# Designing a minibinder for a Campylobacter metal-transporting ATPase

The target is the cadmium, zinc and cobalt-transporting ATPase from Campylobacter.

Target sequence: MCKKFTLKNLECANCASKMEEQISKINGVQSVSINFITTKMKLNYDENMEDEILNRCQSIISKIEPNTIMEIL

Starting binder sequence: SSEEEESAEEEAEAEEQYEPSARGVARMDESEFKLLVKNREHARENLRAAKRILRWARRNLPGSKEYRRIVKKFRKLIRFLRGYLS

The two are predicted to dock like this:
Amino acid sequence: MCKKFTLKNLECANCASKMEEQISKINGVQSVSINFITTKMKLNYDENMEDEILNRCQSIISKIEPNTIMEIL
Amino acid sequence: SSEEEESAEEEAEAEEQYEPSARGVARMDESEFKLLVKNREHARENLRAAKRILRWARRNLPGSKEYRRIVKKFRKLIRFLRGYLS
């Protein structure tokens, strides 16, 4: 499954790098790419684990930068 | 042809985020530019995006103090990315 997101209020390039690294380690995530300039996240993942993966992504993002909101494109 | 149409629609939606993105880049310290060049593919993507946002800003923000700040930072970023890719 491939989905794209906007990370609203993403203000820190180092934070984006940390988010990308931690999300890449989630069980069922095949690849992740966060582009700080465009604020876009592209996620390839196991469709059968979607709810778990997306909830974990939101948790990781919120812990690193609490004002950053993950929105589905 | 179908992929090109999807790409154009995706770019139009991304333009809604260009003002926030331009503000974010303008606030970066130059020492942080290295975070935008994890590999050559990433650097090429960012160079293309930086050019698109600068073009957008020229059309939508001309004559503003904010525009001058954005242009100054983006020129430095583009120079950095080109140097990395050369």
């Amino acid at each position: 499954m491939c989905k794209k997101f906007t990370l609203k209020n993403l203000e820190c390039a180092n934070c984006a790098s940390k988010m990308e690294e931690q999300i890449s380690k989630i069980n069922g995530v095949q690849s992740v790419s966060i582009n700080f300039i465009t604020t876009k996240m592209k996620l390839n993942y196991d469709e059968n684990m979607e709810d778990e993966i997306l909830n974990r992504c939101q948790s990781i993002i919120s812990k690193i930068e609490p004002n950053t909101i993950m929105e589905i494109l | 042809s179908s992929e090109e149409e999807e790409s154009a629609e995706e770019e139009a939606e991304a333009e809604e985020q260009y003002e926030p993105s331009a503000r974010g880049v303008a606030r970066m310290d130059e020492s942080e530019f290295k975070l935008l060049v994890k590999n050559r593919e990433h650097a090429r993507e960012n160079l293309r995006a930086a050019k698109r946002i600068l073009r957008w800003a020229r059309r939508n923000l001309p004559g503003s103090k904010e525009y001058r700040r954005i242009v100054k930072k983006f020129r430095k970023l583009i120079r950095f990315l080109r140097g990395y890719l050369s």

None of these binders was made or tested, and all structures and binding effects described here are computed predictions.

## Mutant 1: M28Y

M28Y is predicted to be neutral for binding. Met28, in a binder loop, rests against the target's Ala13 and Phe36. Tyrosine preserves these contacts and adds a hydrogen bond to the Ala13 backbone, while a salt bridge appears between binder Glu16 and target Lys8. The additions bring no clear benefit, so the starting sequence remains the best design so far.

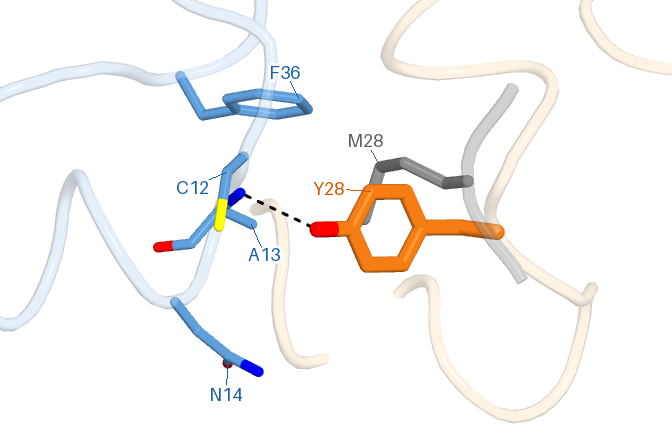
M28Y beside target Cys12, Ala13, Asn14 and Phe36, with the old side chain in gray, the new one in orange and target residues in blue. The close-ups each come from a single predicted structure, whose polar contacts are dashed; the text counts only contacts that most of the models share.

## Mutant 2: N46L

The thing to know about N46L is that it greatly weakens the predicted interaction with the target. Asn46, in binder helix 3, hydrogen-bonds to the target's Asn35 and lies against Ile37. With leucine, the binder cannot be placed reliably on the target. Leucine is similar in size but has no amide, which suggests that the hydrogen bond matters. Asn46 stays.

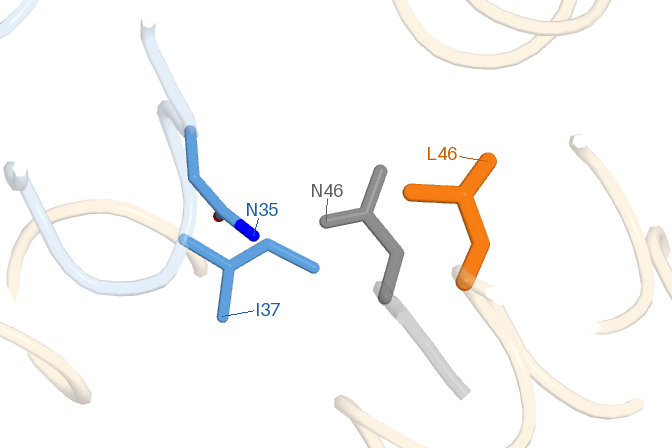
N46L laid onto the earlier design's pose, with target Asn35 and Ile37.

## Mutant 3: E10Y/L77K

Introduce E10Y/L77K and what you get is a steep decline in predicted binding. Glu10, in binder helix 1, has no lasting contact with the target, and Leu77, in helix 4, only grazes target Ile37. The mutant has no dependable modelled position. Replacing leucine with a charged lysine could disturb the binder's own packing, but the effects of the substitutions cannot be separated. Neither is kept.

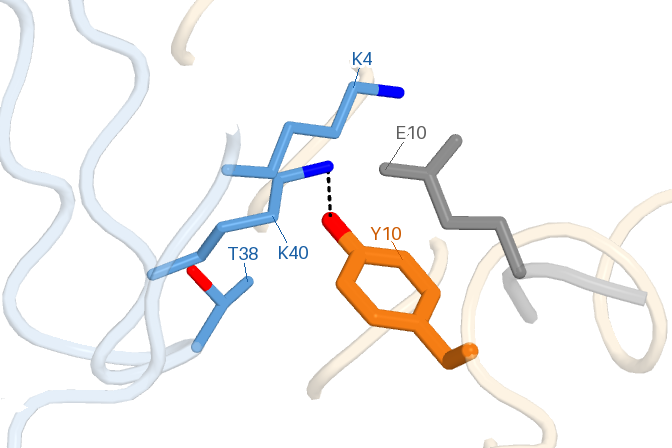
E10Y with target Lys4, Thr38 and Lys40.

## Mutant 4: H42E

The H42E form of the binder is predicted to grip the target more tightly. His42, in helix 3, only brushes the target's Ile34, whereas glutamate hydrogen-bonds to target Asn35. Meanwhile, binder Glu45 gives up its own bond to Asn35, and binder Gln17 gains contact with target Lys8. A carboxylate is a good acceptor for an asparagine amide, and position 42 may present it at a better angle. This mutant becomes the best design so far.

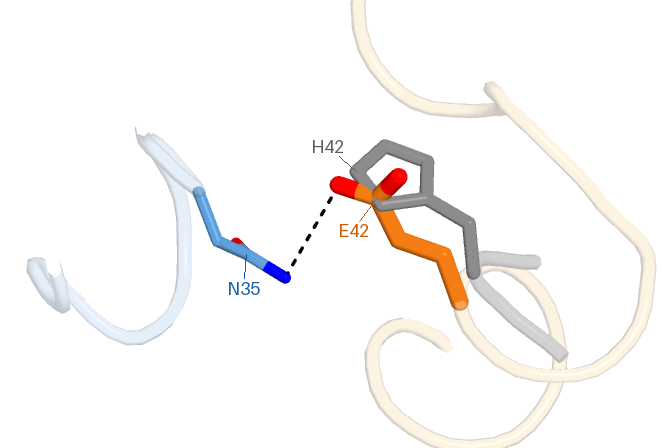
H42E with target Asn35, the old binder laid onto the new pose.

## Mutant 5: A14E/P20V

A14E/P20V is predicted to be highly favorable for binding. Both positions lie in binder helix 1. Neither alanine nor glutamate at 14 makes sustained contact here, and Val20 sits against the target's Asn9 and Glu11 just as proline did. Elsewhere, binder Lys38 nestles against target Glu20.

These modest changes hardly explain so large a gain. Removing proline restores a backbone NH and may steady the helix, although neither substitution is tried alone. Both are carried forward.

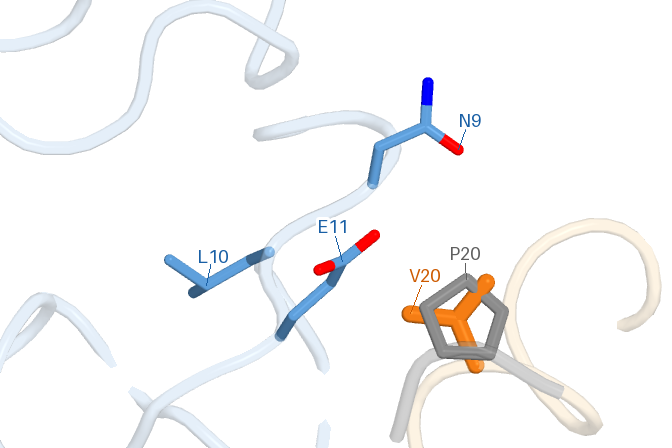
P20V with target Asn9, Leu10 and Glu11.

## Mutant 6: A49Y

The thing to know about A49Y is that it sharply weakens the modelled interaction. Ala49, in binder helix 3, makes only slight contact with the target's Ile37 and Thr38. Tyrosine presses against both, while binder Lys38 loses its close packing with target Glu20. The ring may be too bulky for this space, shifting the rest of the interface. Alanine is retained.

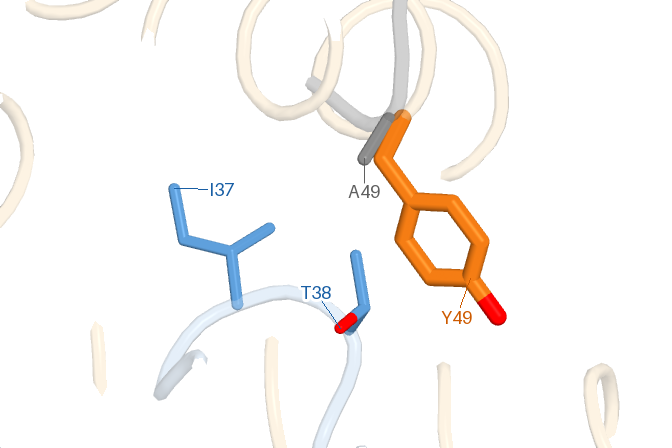
A49Y with target Ile37 and Thr38.

## Mutant 7: L35T/K38Y

Introduce L35T/K38Y and the result is a decline in predicted binding. Leu35, in binder helix 2, covers the target's Ala13 and Asn14, which the shorter threonine no longer reaches consistently. Lys38, in the following loop, lies along target Glu20, forms a salt bridge with it and hydrogen-bonds to the backbone of target Ile34. Uncharged tyrosine offers only a hydrogen bond to Glu20. Either loss could account for the decline, and the pair is dropped.

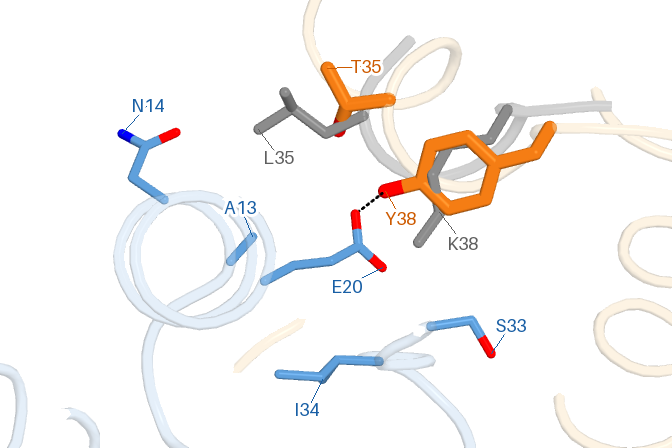
L35T/K38Y with target Ala13, Asn14, Glu20, Ser33 and Ile34.

## Mutant 8: E45P

The E45P form of the binder is expected to grip the target far less tightly. Glu45 rests against the target's Thr38, which proline scarcely reaches. Binder Glu42 gains a hydrogen bond to target Ser33, but binder Lys38 loses its packing with target Glu20 and its bond to the Ile34 backbone. Proline probably distorts helix 3 and displaces the neighboring loop. The substitution is discarded.

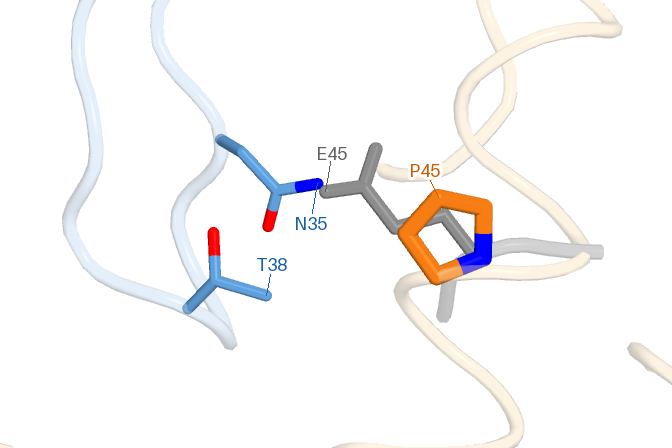
E45P with target Asn35 and Thr38.

## Mutant 9: S21V

S21V is predicted to be favorable for binding. Ser21, in binder helix 1, hydrogen-bonds to the backbone of the target's Ile37, and valine replaces that bond with nonpolar contact against the same residue. Covering the exposed isoleucine seems to be worth more than the bond, even though binder Met28 loses contact with target Phe36 and binder Lys38 sits less snugly against target Glu20. Val21 joins the best design so far.

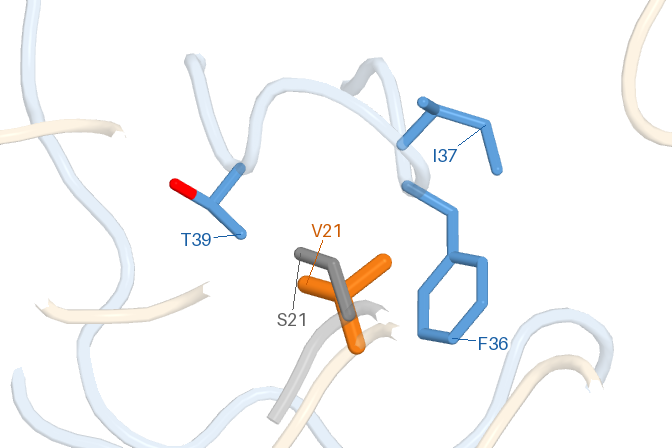
S21V with target Phe36, Ile37 and Thr39.

## Mutant 10: E42Q

The thing to know about E42Q is that it leaves the predicted interaction essentially alone. In the best design so far, binder Glu42 now only skims the target's Ile34 and Asn35, and glutamine does the same. A new contact between binder Glu13 and target Leu73 makes no evident difference. The negative charge at 42 appears dispensable, but with nothing gained, glutamate stays.

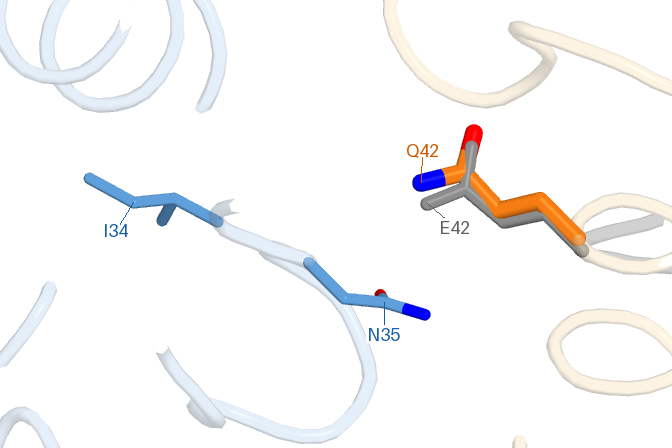
E42Q with target Ile34 and Asn35.

## Mutant 11: E10R

Introduce E10R and what you get is no real shift in predicted binding. Binder Glu10 now lightly touches the target's Lys40, while arginine finds no consistent partner. Tolerance of a charge reversal suggests that this part of helix 1 contributes little electrostatic attraction. Glu10 is retained.

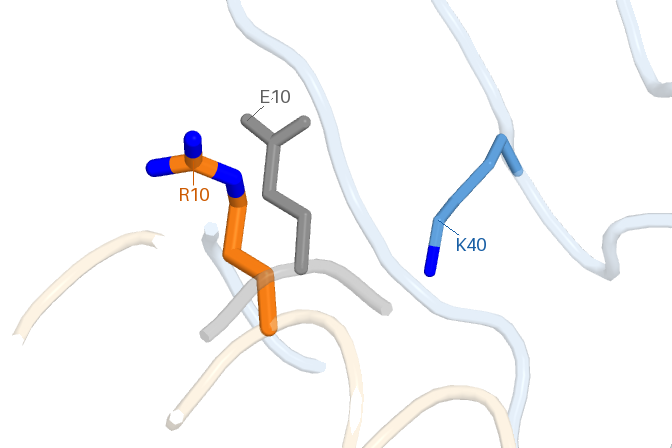
E10R with target Lys40.

## Mutant 12: E45T

The E45T form of the binder is predicted to grip the target about as tightly as the best design so far. Threonine trades glutamate's contact with target Thr38 for glancing contacts with Asn35 and Thr38. This tolerance supports the inference that proline's cost at 45 comes from its effect on the backbone rather than from removing glutamate. The substitution is not adopted.

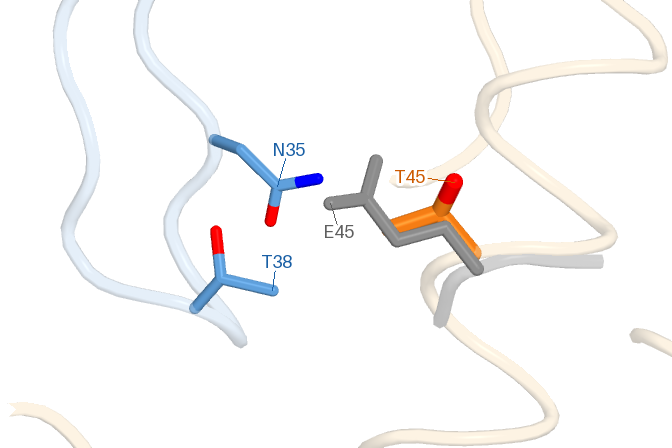
E45T with target Asn35 and Thr38.

## Mutant 13: N46R

N46R is predicted to be strongly unfavorable for binding. Arginine lies against the target's Asn35 and Ile37 but does not reproduce the hydrogen bond to Asn35. Binder Lys38 also loses its bond to the target's Ile34 backbone, and binder Glu45 parts from target Thr38. Together with N46L, this suggests that the site needs a short polar side chain with the right bonding geometry. Asn46 is kept.

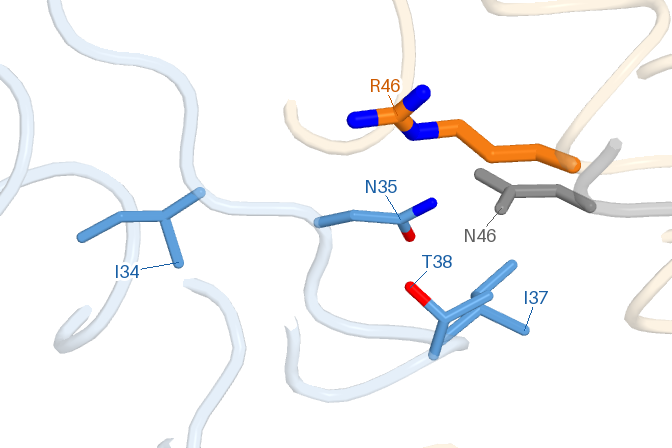
N46R with target Ile34, Asn35, Ile37 and Thr38.

## Mutant 14: Q17S/L35S

The thing to know about Q17S/L35S is that it weakens the computed interaction. Gln17, in binder helix 1, contacts the target's Lys8 and Thr39 and hydrogen-bonds to the Asn9 backbone. Serine merely grazes Thr39. Binder Ser35 falls short of target Ala13 and Asn14, and binder Lys38 loses its bond to the target's Ile34 backbone. Both serines seem too short, although the cost cannot be divided between them. Neither is carried forward.

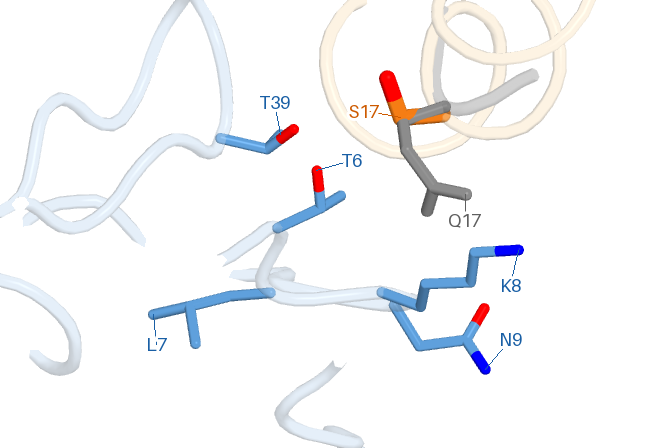
Q17S with target Thr6, Leu7, Lys8, Asn9 and Thr39.

## Mutant 15: E13L/I53V

Introduce E13L/I53V and predicted binding declines. Glu13, in binder helix 1, sits near the target's similarly charged Glu71. Leucine removes that potential repulsion but only brushes target Ile37, Thr38 and Thr39. In helix 3, shortening Ile53 to valine removes a faint contact with target Ile37.

Elsewhere, binder Gln17 exchanges packing for a hydrogen bond at target Thr39, and binder Met28 and Ala49 gain contact with target Phe36 and Ile37, respectively. These changes do not readily explain the decline, and both substitutions are set aside.

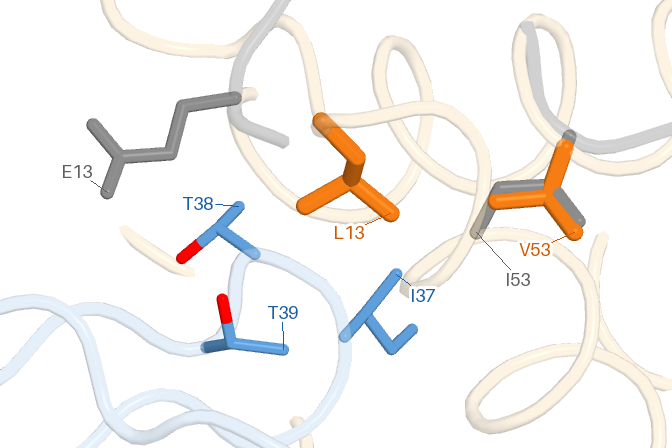
E13L/I53V with target Ile37, Thr38 and Thr39, the old binder laid onto the new pose.

## Mutant 16: R27N

The R27N form of the binder is expected to grip the target about as tightly as before. Arg27, at the end of helix 1, hydrogen-bonds to the backbone of the target's Glu11, and the shorter asparagine loses this contact. The bond apparently adds little, perhaps because water can replace it. Arg27 remains.

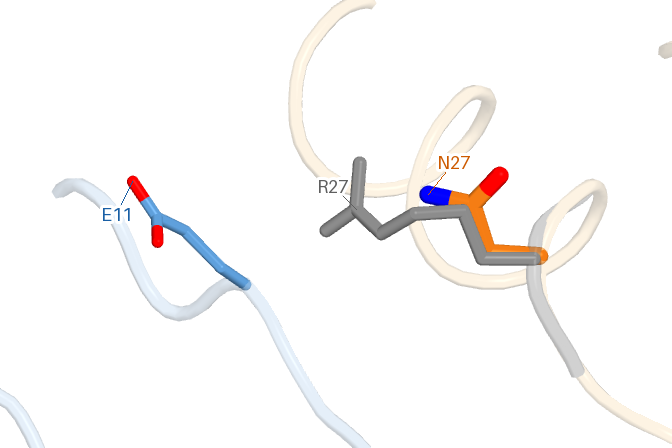
R27N with target Glu11.

## Mutant 17: E11D/F74N

E11D/F74N is predicted to be neutral for binding. Binder positions 11, in helix 1, and 74, in helix 4, have no persistent contact with the target before or after substitution, which probably explains the tolerance. The pair is not adopted.

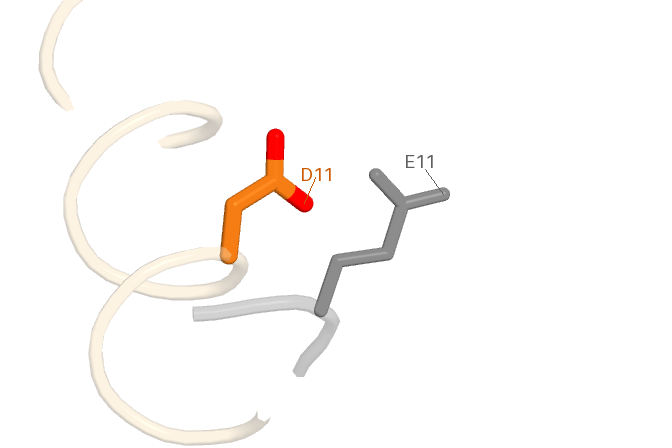
E11D, with no target residue close enough to be drawn.

## What the predictions favor

The best design overall carries A14E/P20V/S21V/H42E. It is predicted to bind far better than the starting design, and its interface is modelled with confidence.

Final binder sequence: SSEEEESAEEEAEEEEQYEVVARGVARMDESEFKLLVKNREEARENLRAAKRILRWARRNLPGSKEYRRIVKKFRKLIRFLRGYLS

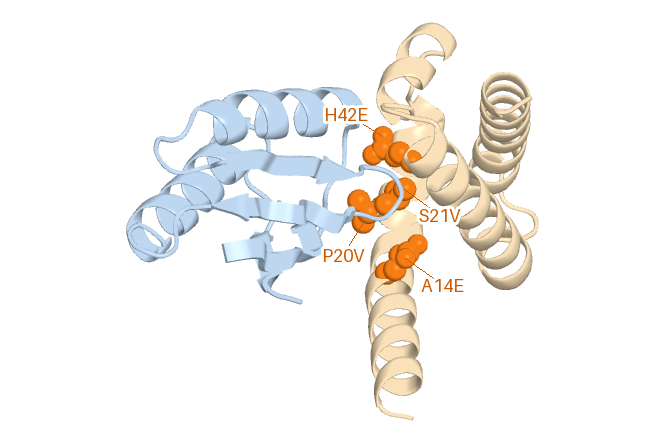
The final complex, with the target in pale blue, the binder in pale orange and side chains that differ from the start as orange spheres.

The predictions favor a binder that surrounds the target's Asn35 to Thr38 segment with closely fitted side chains. Binder Asn46 supplies a short amide for target Asn35, while binder Val21 and Leu36 provide nonpolar cover for target Ile37, with Leu36 also meeting Phe36. Position 49 is best left small. At binder position 42, glutamate is preferred to histidine, and glutamine serves about as well as glutamate.

Around this center, the models favor long side chains that reach their partners: binder Gln17 for the target's Asn9 backbone, Leu35 for target Ala13 and Asn14, and positively charged Lys38 for target Glu20 and the Ile34 backbone. The evidence for these comes from paired substitutions and is less certain. Binder Glu14 and Val20 are likewise favored as a pair, with Glu14 contacting target Thr38 in the final model.

The predictions argue against leucine or arginine at binder position 46, a bulky ring at 49 and proline at 45. Extra contacts alone are a poor guide: tyrosine at 28 adds a hydrogen bond without predicted benefit, whereas valine at 21 gives one up and improves predicted binding.